# Designing a minibinder against a bacterial DinB-like protein

A phenylalanine sits among aspartates in a loop of this target, a bacterial DinB-like domain-containing protein. Beside that loop, helices offer a mix of polar, charged and nonpolar side chains.

Target sequence: MDTFQDLLADGFSRVEEGVGAVLDGMSPEQLRWRPDDEANPVGWLLWHLLRQQDAQLAQLSGEDQAWDQGWSERLDLPYPPDAMGYGQDPEEVGRFELSDPDLLVGYAGAVHELTRRLVAGLDAQEMERVLDDSFDPPVTVGVRVFSVLEDAIKHLGQAEYVKGLAQRA

Starting binder, 78 residues: MILEKHQLDRDLPDIFLIVELDDDDDDGDDIVKYYVYDEKEGEKLTKPKRMPRKDLTSEEVQMSMFDALRHVRRFYLR

Computed backbone of the complex, before any changes:
Amino acid sequence: MDTFQDLLADGFSRVEEGVGAVLDGMSPEQLRWRPDDEANPVGWLLWHLLRQQDAQLAQLSGEDQAWDQGWSERLDLPYPPDAMGYGQDPEEVGRFELSDPDLLVGYAGAVHELTRRLVAGLDAQEMERVLDDSFDPPVTVGVRVFSVLEDAIKHLGQAEYVKGLAQRA
Amino acid sequence: MILEKHQLDRDLPDIFLIVELDDDDDDGDDIVKYYVYDEKEGEKLTKPKRMPRKDLTSEEVQMSMFDALRHVRRFYLR
């Protein structure tokens, strides 16, 4: 069993666990709470990180995104179905609303299942496969997977910080 | 002709993902090219990628911006 597979699996497990821990005890109002008009609320941050993980890893494995298998309709966010949050302006971010935080827990679980399948299939050769040579150095599968983990951890940390602010507001 | 101009990150005000029409007077579908551009320095940071215009979706643009942002932060702005 490859050590990098174990590290990636552990890392993504911490993302799913962290999402659940953040959501525990949060009301819909707290999910959309913002420190100011430019800030991202907890609900948006978690949705955004999960959308990125879903889309990027599903593309690598060739699976359909969990988002496209019912979760878009279940969450029913006030955004176009193909929105991932990237490039949204502060007014668009501010429209975030989700009445049932448990839907994000469910979505996180679905994204984690596809993540587990992807990681289990990664060997050293697949990690080195070039995805995009328009960049120098090229983007490989390994780079993409690690970037997804990095992005998820960063946004989770932001969500943890904003949760603390929201609880004291 | 520039069809779309996407700021990569609010903290990188001069760096954009540019989608432009690749002039093609063939009878076929329009072709687009997209690349990362530094507007302050006036240079492309990636080789242009080409595809049929009809194949470029909002999701594809958003996913391409993901790679671009990581690349720029790691290798261009170091």

All structures and binding changes here are computed, not measured in the lab. Each design mutates the template, meaning the best binder so far, and is compared with it. The binder meets the site mainly through a helix that includes positions 58 to 75.

## 1. What does F66I+A68W+R73D+F75Y do?

On the binder's helix, Phe66 lies against target Gln56, Arg144, Ser147, Val148 and Asp151. Ala68 touches target Phe135, Arg73 approaches Lys154, and Phe75 meets Pro137. Predicted affinity is much lower. Ile66 reaches only target Gln56 and Tyr86, Trp68 grazes Phe135, and the other two lack steady partners. Losing the ring's broad coverage at 66 may contribute.

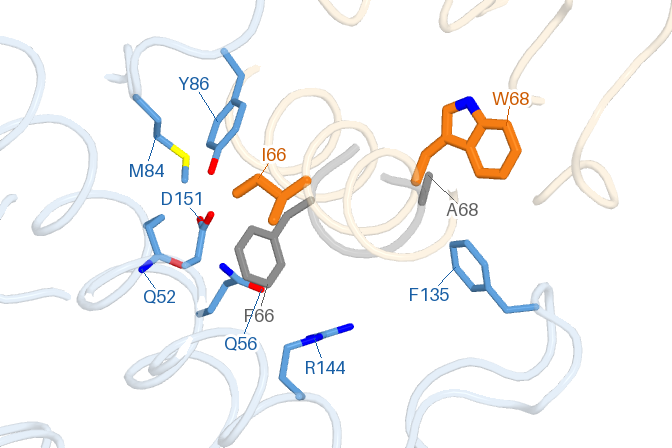
F66I and A68W (old side chains gray, new orange) near target Gln56, Tyr86 and Phe135 (blue). Dashes in these pictures mark polar contacts in a single prediction; the text follows the consensus of the predictions, so the two can differ.

## 2. How does T46S+F66Y+D67Y+F75M fare?

Besides the two phenylalanines, this changes loop residue Thr46, against target Phe135, and Asp67, salt-bridged to target Arg144. The modelled interaction gets weaker. Ser46 keeps its neighbor and Met75 disengages. Tyr66 hydrogen-bonds to target Ser147's backbone and Tyr67 to Gln56 and Arg144, perhaps a poor exchange for a charge pair.

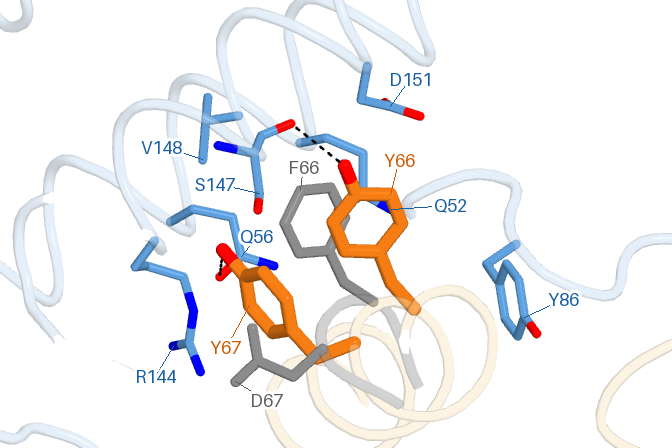
F66Y and D67Y with target Gln56, Arg144 and Ser147.

## 3. What about K47H+M63I+F66Y+D67L?

Binder Lys47 bonds to the backbone of target Asp133 and Ser134, while Met63 rests on Ala55, Gln56, Gln59 and Met84. Predicted binding is reduced. His47 keeps the Ser134 bond, Ile63 loses target Gln59, and Tyr66 bonds to Asp151. Leu67 touches target Arg144 but cannot balance its charge, a plausible cost.

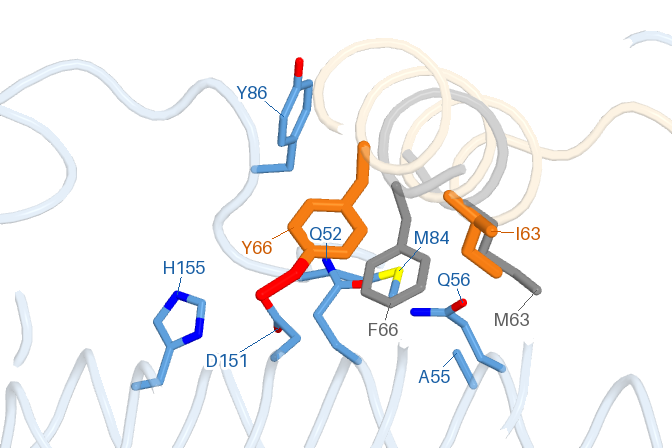
F66Y and M63I with target Ala55, Gln56 and Asp151.

## 4. Where does L8N+R10H+K49R+F75V lead?

In a binder loop, Leu8's backbone bonds to target Tyr86 and Arg10 pairs with Glu38. Strand residue Lys49 pairs with target Asp132, and Phe75 meets Pro137. The calculation strongly disfavors this design. It cannot place the binder reliably, so contacts offer no explanation.

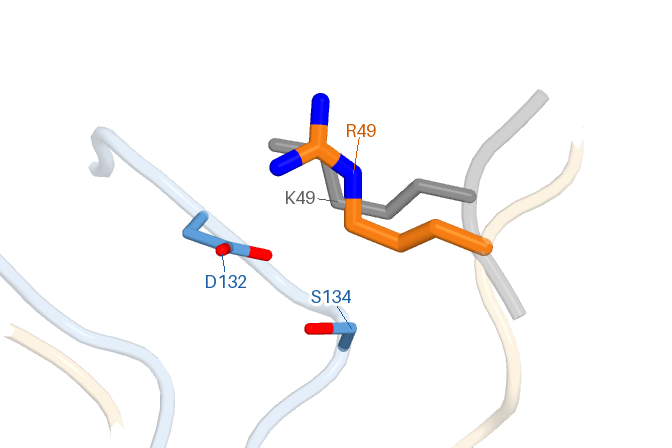
K49R with target Asp132 and Ser134.

## 5. What follows from S64K+R70H?

Binder Ser64 has no steady partner, whereas Arg70 touches target Ser147 and salt-bridges to Asp151. Predicted affinity is higher, and this becomes the template. Lys64 stays free, and His70 keeps Ser147 without the salt bridge. Hydrogen bonds appear from binder Tyr34 to target Asp132 and from binder Glu60 to target Gln59. The gain may be indirect, and neither mutation can be credited alone.

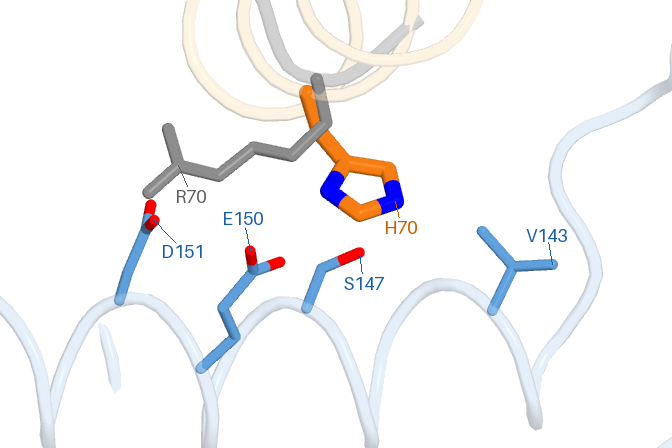
R70H with target Ser147 and Asp151.

## 6. What happens with K49L+D67S?

Binder Lys49 and Asp67 form salt bridges with target Asp132 and Arg144, respectively. The pair of mutations is predicted to be harmful. Leu49 touches only target Ser134, and Ser67 offers Arg144 a neutral hydrogen bond, suggesting that at least one charge pair matters.

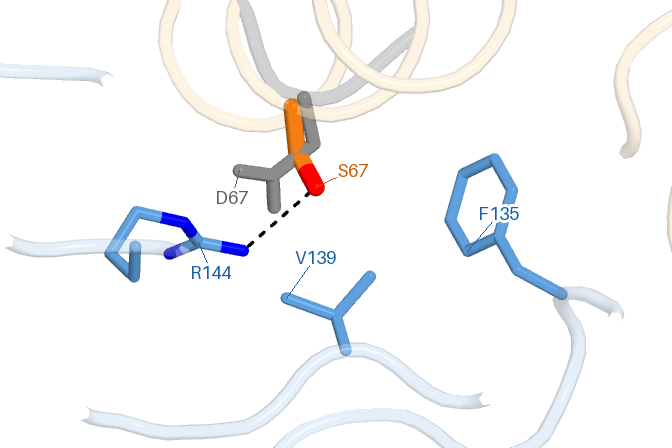
D67S with target Phe135, Val139 and Arg144.

## 7. How does D30N+T46Q+M63L+F66H compare?

Binder Asp30 has no steady contact, Thr46 meets target Phe135, and Met63 covers the Ala55 patch. In this template, Phe66 also reaches target Gln52 and Tyr86. Predicted binding is essentially unchanged, so the template stays. Asn30 remains free, Gln46 bonds to target Ser134, and Leu63 keeps Ala55 and Gln56. His66 covers less but bonds to target Ser147, so gains and losses may cancel.

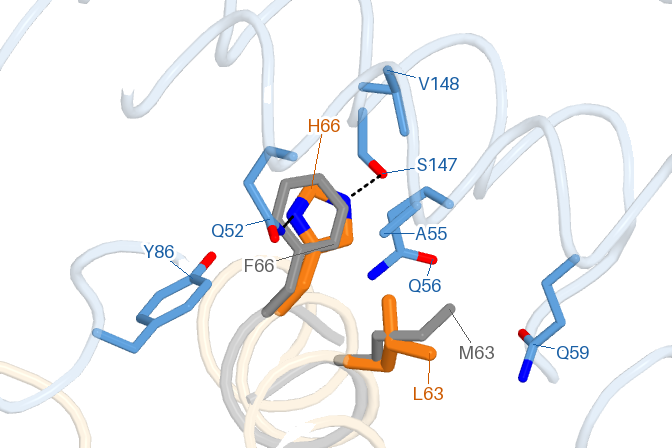
F66H and M63L with target Ala55, Gln56 and Ser147.

## 8. What comes of F66Y+R74N?

Binder Phe66 occupies the center of the site, while Arg74 just brushes target Val143. The modelled interaction gets much weaker. Asn74 grazes target Glu150, and Tyr66 bonds to the backbone of Ser147 and Val148. Binder residues 62 and 63 lose contacts, so accommodating the hydroxyl may shift the helix, though R74N could share responsibility.

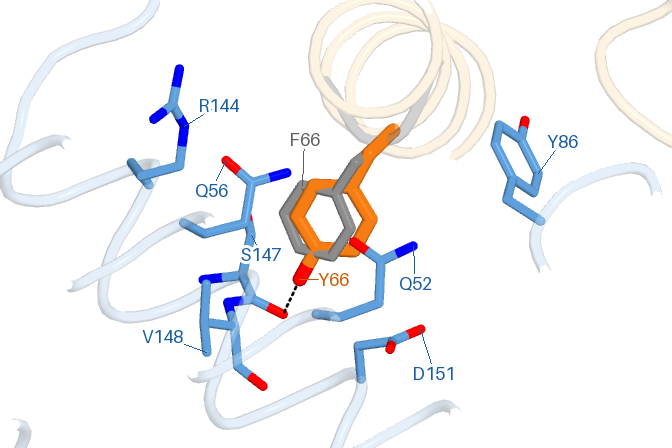
F66Y with target Gln56, Ser147 and Val148.

## 9. And T46Q+M63L+F75Y+Y76H?

Binder Thr46, Met63 and Phe75 touch target Phe135, the Ala55 patch and Pro137, respectively; Tyr76 has no steady partner. Predicted binding is improved, and all four mutations join the template. Gln46 adds a hydrogen bond to target Ser134, Leu63 holds Ala55, Gln56 and Met84, and Tyr75 keeps Pro137, while His76 stays free. Binder Val36 now meets target Phe135. A closer grip on that loop may help, although no mutation is isolated.

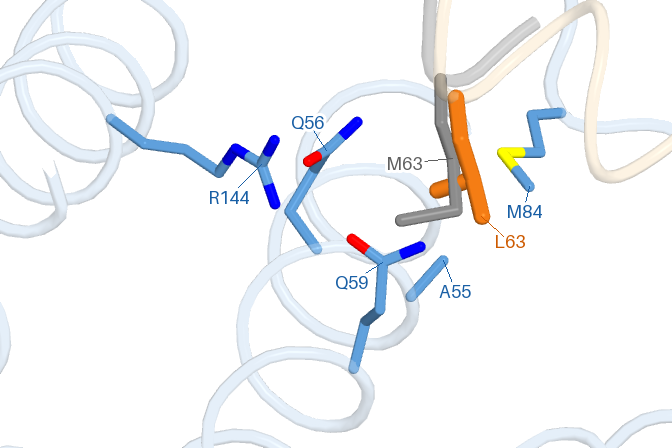
M63L with target Ala55, Gln56 and Met84.

## 10. What does V36A+E59D+L63V+F66Y bring?

Alongside Leu63 and Phe66, this changes strand residue Val36, on target Phe135, and Glu59, which pairs with target Arg51 and bonds to Gln65. Predicted affinity is far lower. Ala36 loses its contact, Val63 touches only target Gln59, and Tyr66 again bonds to Ser147. Asp59 loses both polar partners yet stays near the like charge of target Asp68. The shorter side chains probably lack reach.

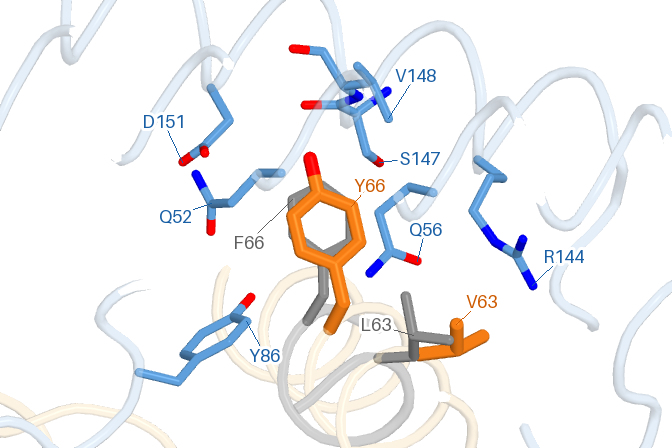
F66Y and L63V with target Gln52, Gln56 and Ser147.

## 11. How is Q46R+Q62E+L63F+H71W received?

Binder Gln62 bonds to the backbone of target Asp82 and Met84. Gln46 holds target Ser134, Leu63 meets Ala55, and His71 lies against Phe135 and Asp136. The design is heavily disfavored by the calculation. Arg46 gains a salt bridge to target Asp132, and Trp71 a bond to Pro137. However, Glu62, lacking an amide donor, loses its backbone bonds. Phe63 loses target Met84, and binder Glu59 parts from Arg51. These losses seem to outweigh the gains.

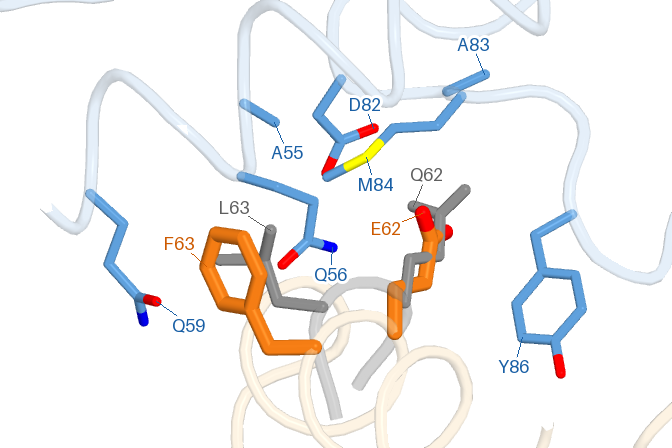
L63F and Q62E with target Ala55, Asp82 and Met84.

## 12. What is the effect of Q62M+F66W+D67W+Y75V?

The original residues engage the target's Met84 loop, central helices, Arg144 and Pro137, respectively. Predicted binding is reduced. Trp66 bonds to target Gln52 and Val75 keeps Pro137, but Met62 scarcely reaches its loop and Trp67 merely leans on Arg144. Nonpolar bulk apparently substitutes poorly for these polar links.

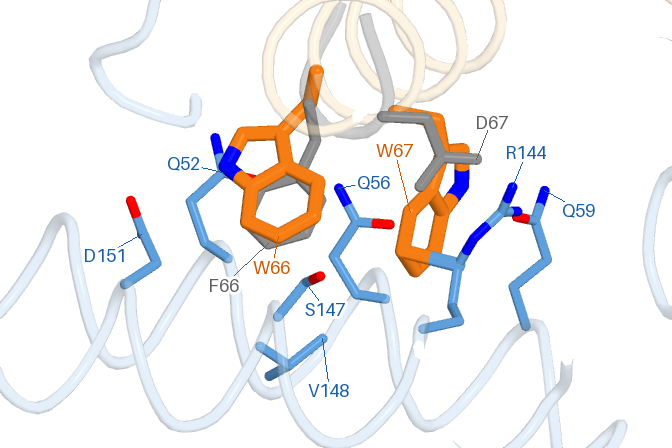
F66W and D67W with target Gln52, Gln56 and Arg144.

## 13. What does Q46V+Q62W change?

Both binder glutamines make hydrogen bonds, Gln46 to target Ser134 and Gln62 to the Met84 loop. The modelled interaction gets weaker. Val46 still touches target Ser134 and Phe135, and Trp62 still touches Met84 and Tyr86. Neither keeps its hydrogen bonds, which suggests that contact alone is insufficient.

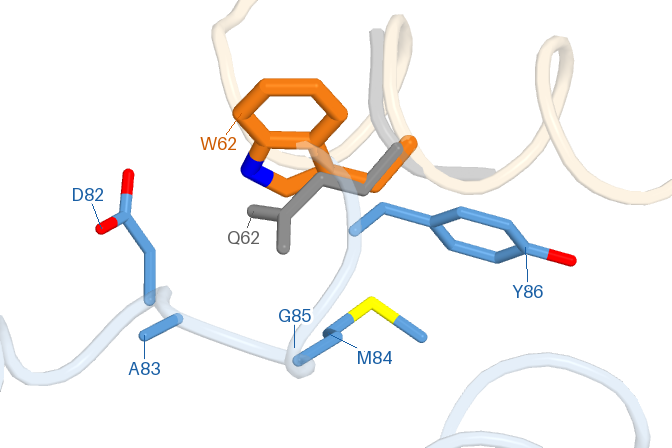
Q62W with target Asp82, Met84 and Tyr86.

## 14. Where does K47V+E59L+Q62R+F66L land?

Binder Lys47 meets target Ser134, Glu59 pairs with Arg51, Gln62 holds the Met84 loop, and Phe66 spans the center. Together the mutations are predicted to be harmful. Val47 preserves the backbone-to-backbone bond, which needs no particular side chain. The likelier costs are Leu59's missing salt bridge, Arg62's missing hydrogen bonds, and Leu66's retreat to target Gln56 and Tyr86.

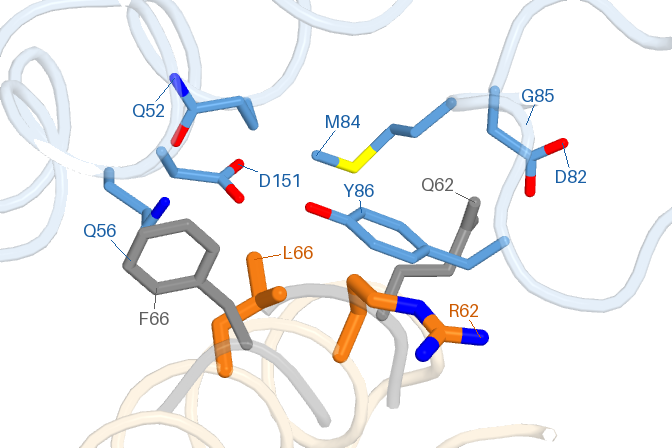
F66L and Q62R with target Gln56, Met84 and Tyr86.

## 15. How does R10E+Q46N+E59D+F66Y turn out?

Binder Arg10 and Glu59 pair with target Glu38 and Arg51, Gln46 bonds to Ser134, and Phe66 spreads across the helices. Predicted affinity is lower. Asn46 keeps its bond, but Glu10 disengages and Asp59 sits near target Asp82, another acid. Both lost salt bridges may matter, and Tyr66 again coincides with lost contacts at binder positions 62 and 63.

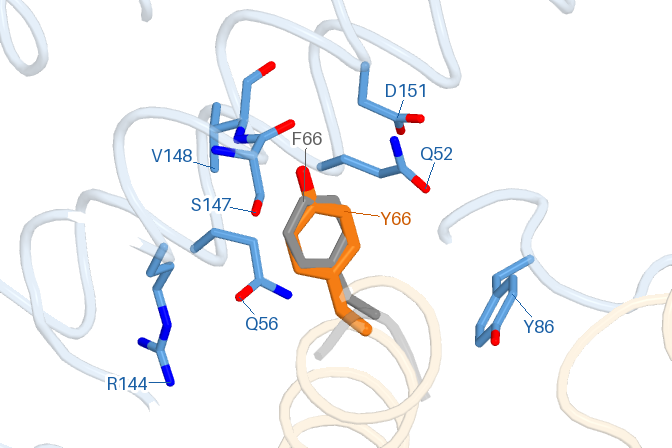
F66Y with target Gln52, Gln56 and Ser147.

## 16. What about S58H+H70Y+H71W+Y75L?

Binder Ser58 grazes target Asp82. In this template, His70 touches target Ser147 and bonds to Asp151, while His71 and Tyr75 line the Phe135 loop. The calculation disfavors the design. His58 gains a bond to target Asp82, and Trp71 and Leu75 keep their neighbors. Tyr70 trades its partners for target Val143, perhaps because the longer ring fits poorly beside Asp151.

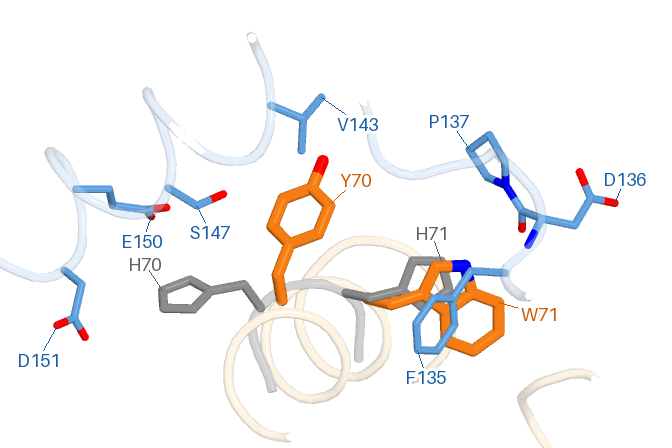
H71W and H70Y with target Phe135, Val143 and Asp151.

## 17. What results from Q46I+A68T?

Both binder residues touch target Phe135, and Gln46 also bonds to Ser134. Predicted binding is sharply reduced. Ile46 and Thr68 still meet that ring, but the hydrogen bond goes, as does binder Val36's contact. Branched side chains may crowd the spot, though the contacts do not fully explain so large a drop.

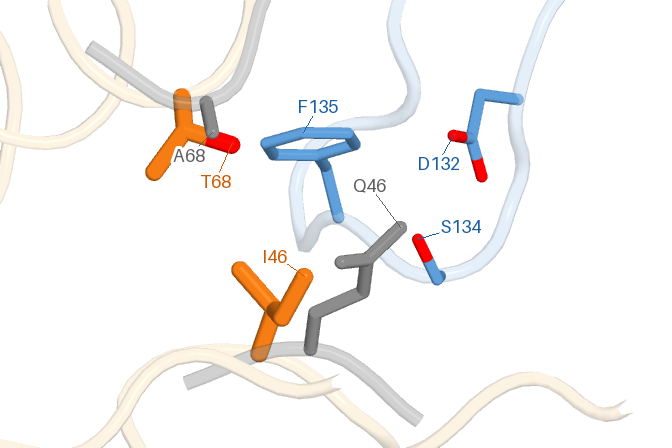
Q46I and A68T with target Ser134 and Phe135.

## 18. How does D23E+D30N+L63Q+F66H perform?

The binder's two loop aspartates have no steady partners, while Leu63 and Phe66 flank target Gln56. The set is predicted to be harmless, with no clear gain, so the template stays. Glu23 and Asn30 remain free, and Gln63 keeps target Ala55 and Met84. His66 again bonds to target Ser147, possibly compensating for its smaller footprint.

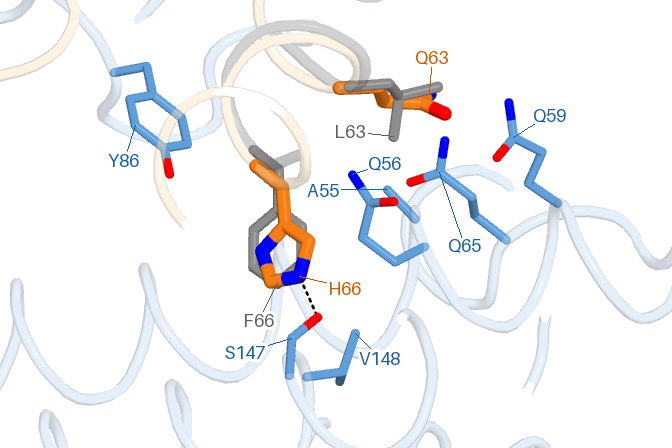
F66H and L63Q with target Ala55, Gln56 and Ser147.

## What the target wants

The best binder is design 9, carrying T46Q+M63L+S64K+R70H+F75Y+Y76H. Its modelled interface is confident, and its predicted affinity is far higher than the starting binder's.

Final sequence: MILEKHQLDRDLPDIFLIVELDDDDDDGDDIVKYYVYDEKEGEKLQKPKRMPRKDLTSEEVQLKMFDALHHVRRYHLR

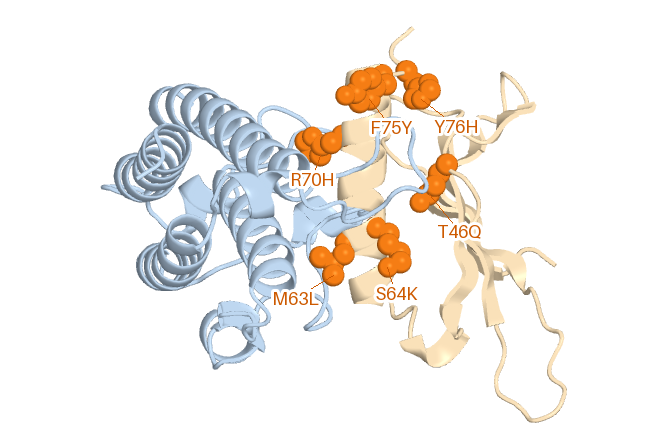
The final complex, target pale blue and binder pale orange, with side chains that differ from the start as orange spheres.

Because mutations came in groups, preferences at single positions are inferences. At the center, the predictions favor a compact ring at binder position 66: phenylalanine, with histidine apparently tolerated. Position 63 suits leucine, and methionine or glutamine also seems to fit against target Ala55.

Around this center, the predictions favor matched polar groups: binder Gln62 for the backbone of target Asp82 and Met84, binder Glu59 for target Arg51, and binder Asp67 for target Arg144. Binder His70 sits well by target Asp151, and binder Arg10 and Lys49 answer target Glu38 and Asp132.

For the target's Phe135 loop, the favored arrangement combines a hydrogen-bonding Gln46 and a small Ala68 with Val36, His71 and Tyr75 on the binder. The predictions argue against tyrosine or aliphatic residues at 66, isoleucine or valine at 46 and 63, anything larger at 68, shortening Glu59, and trading Gln62 or Asp67 for bulk.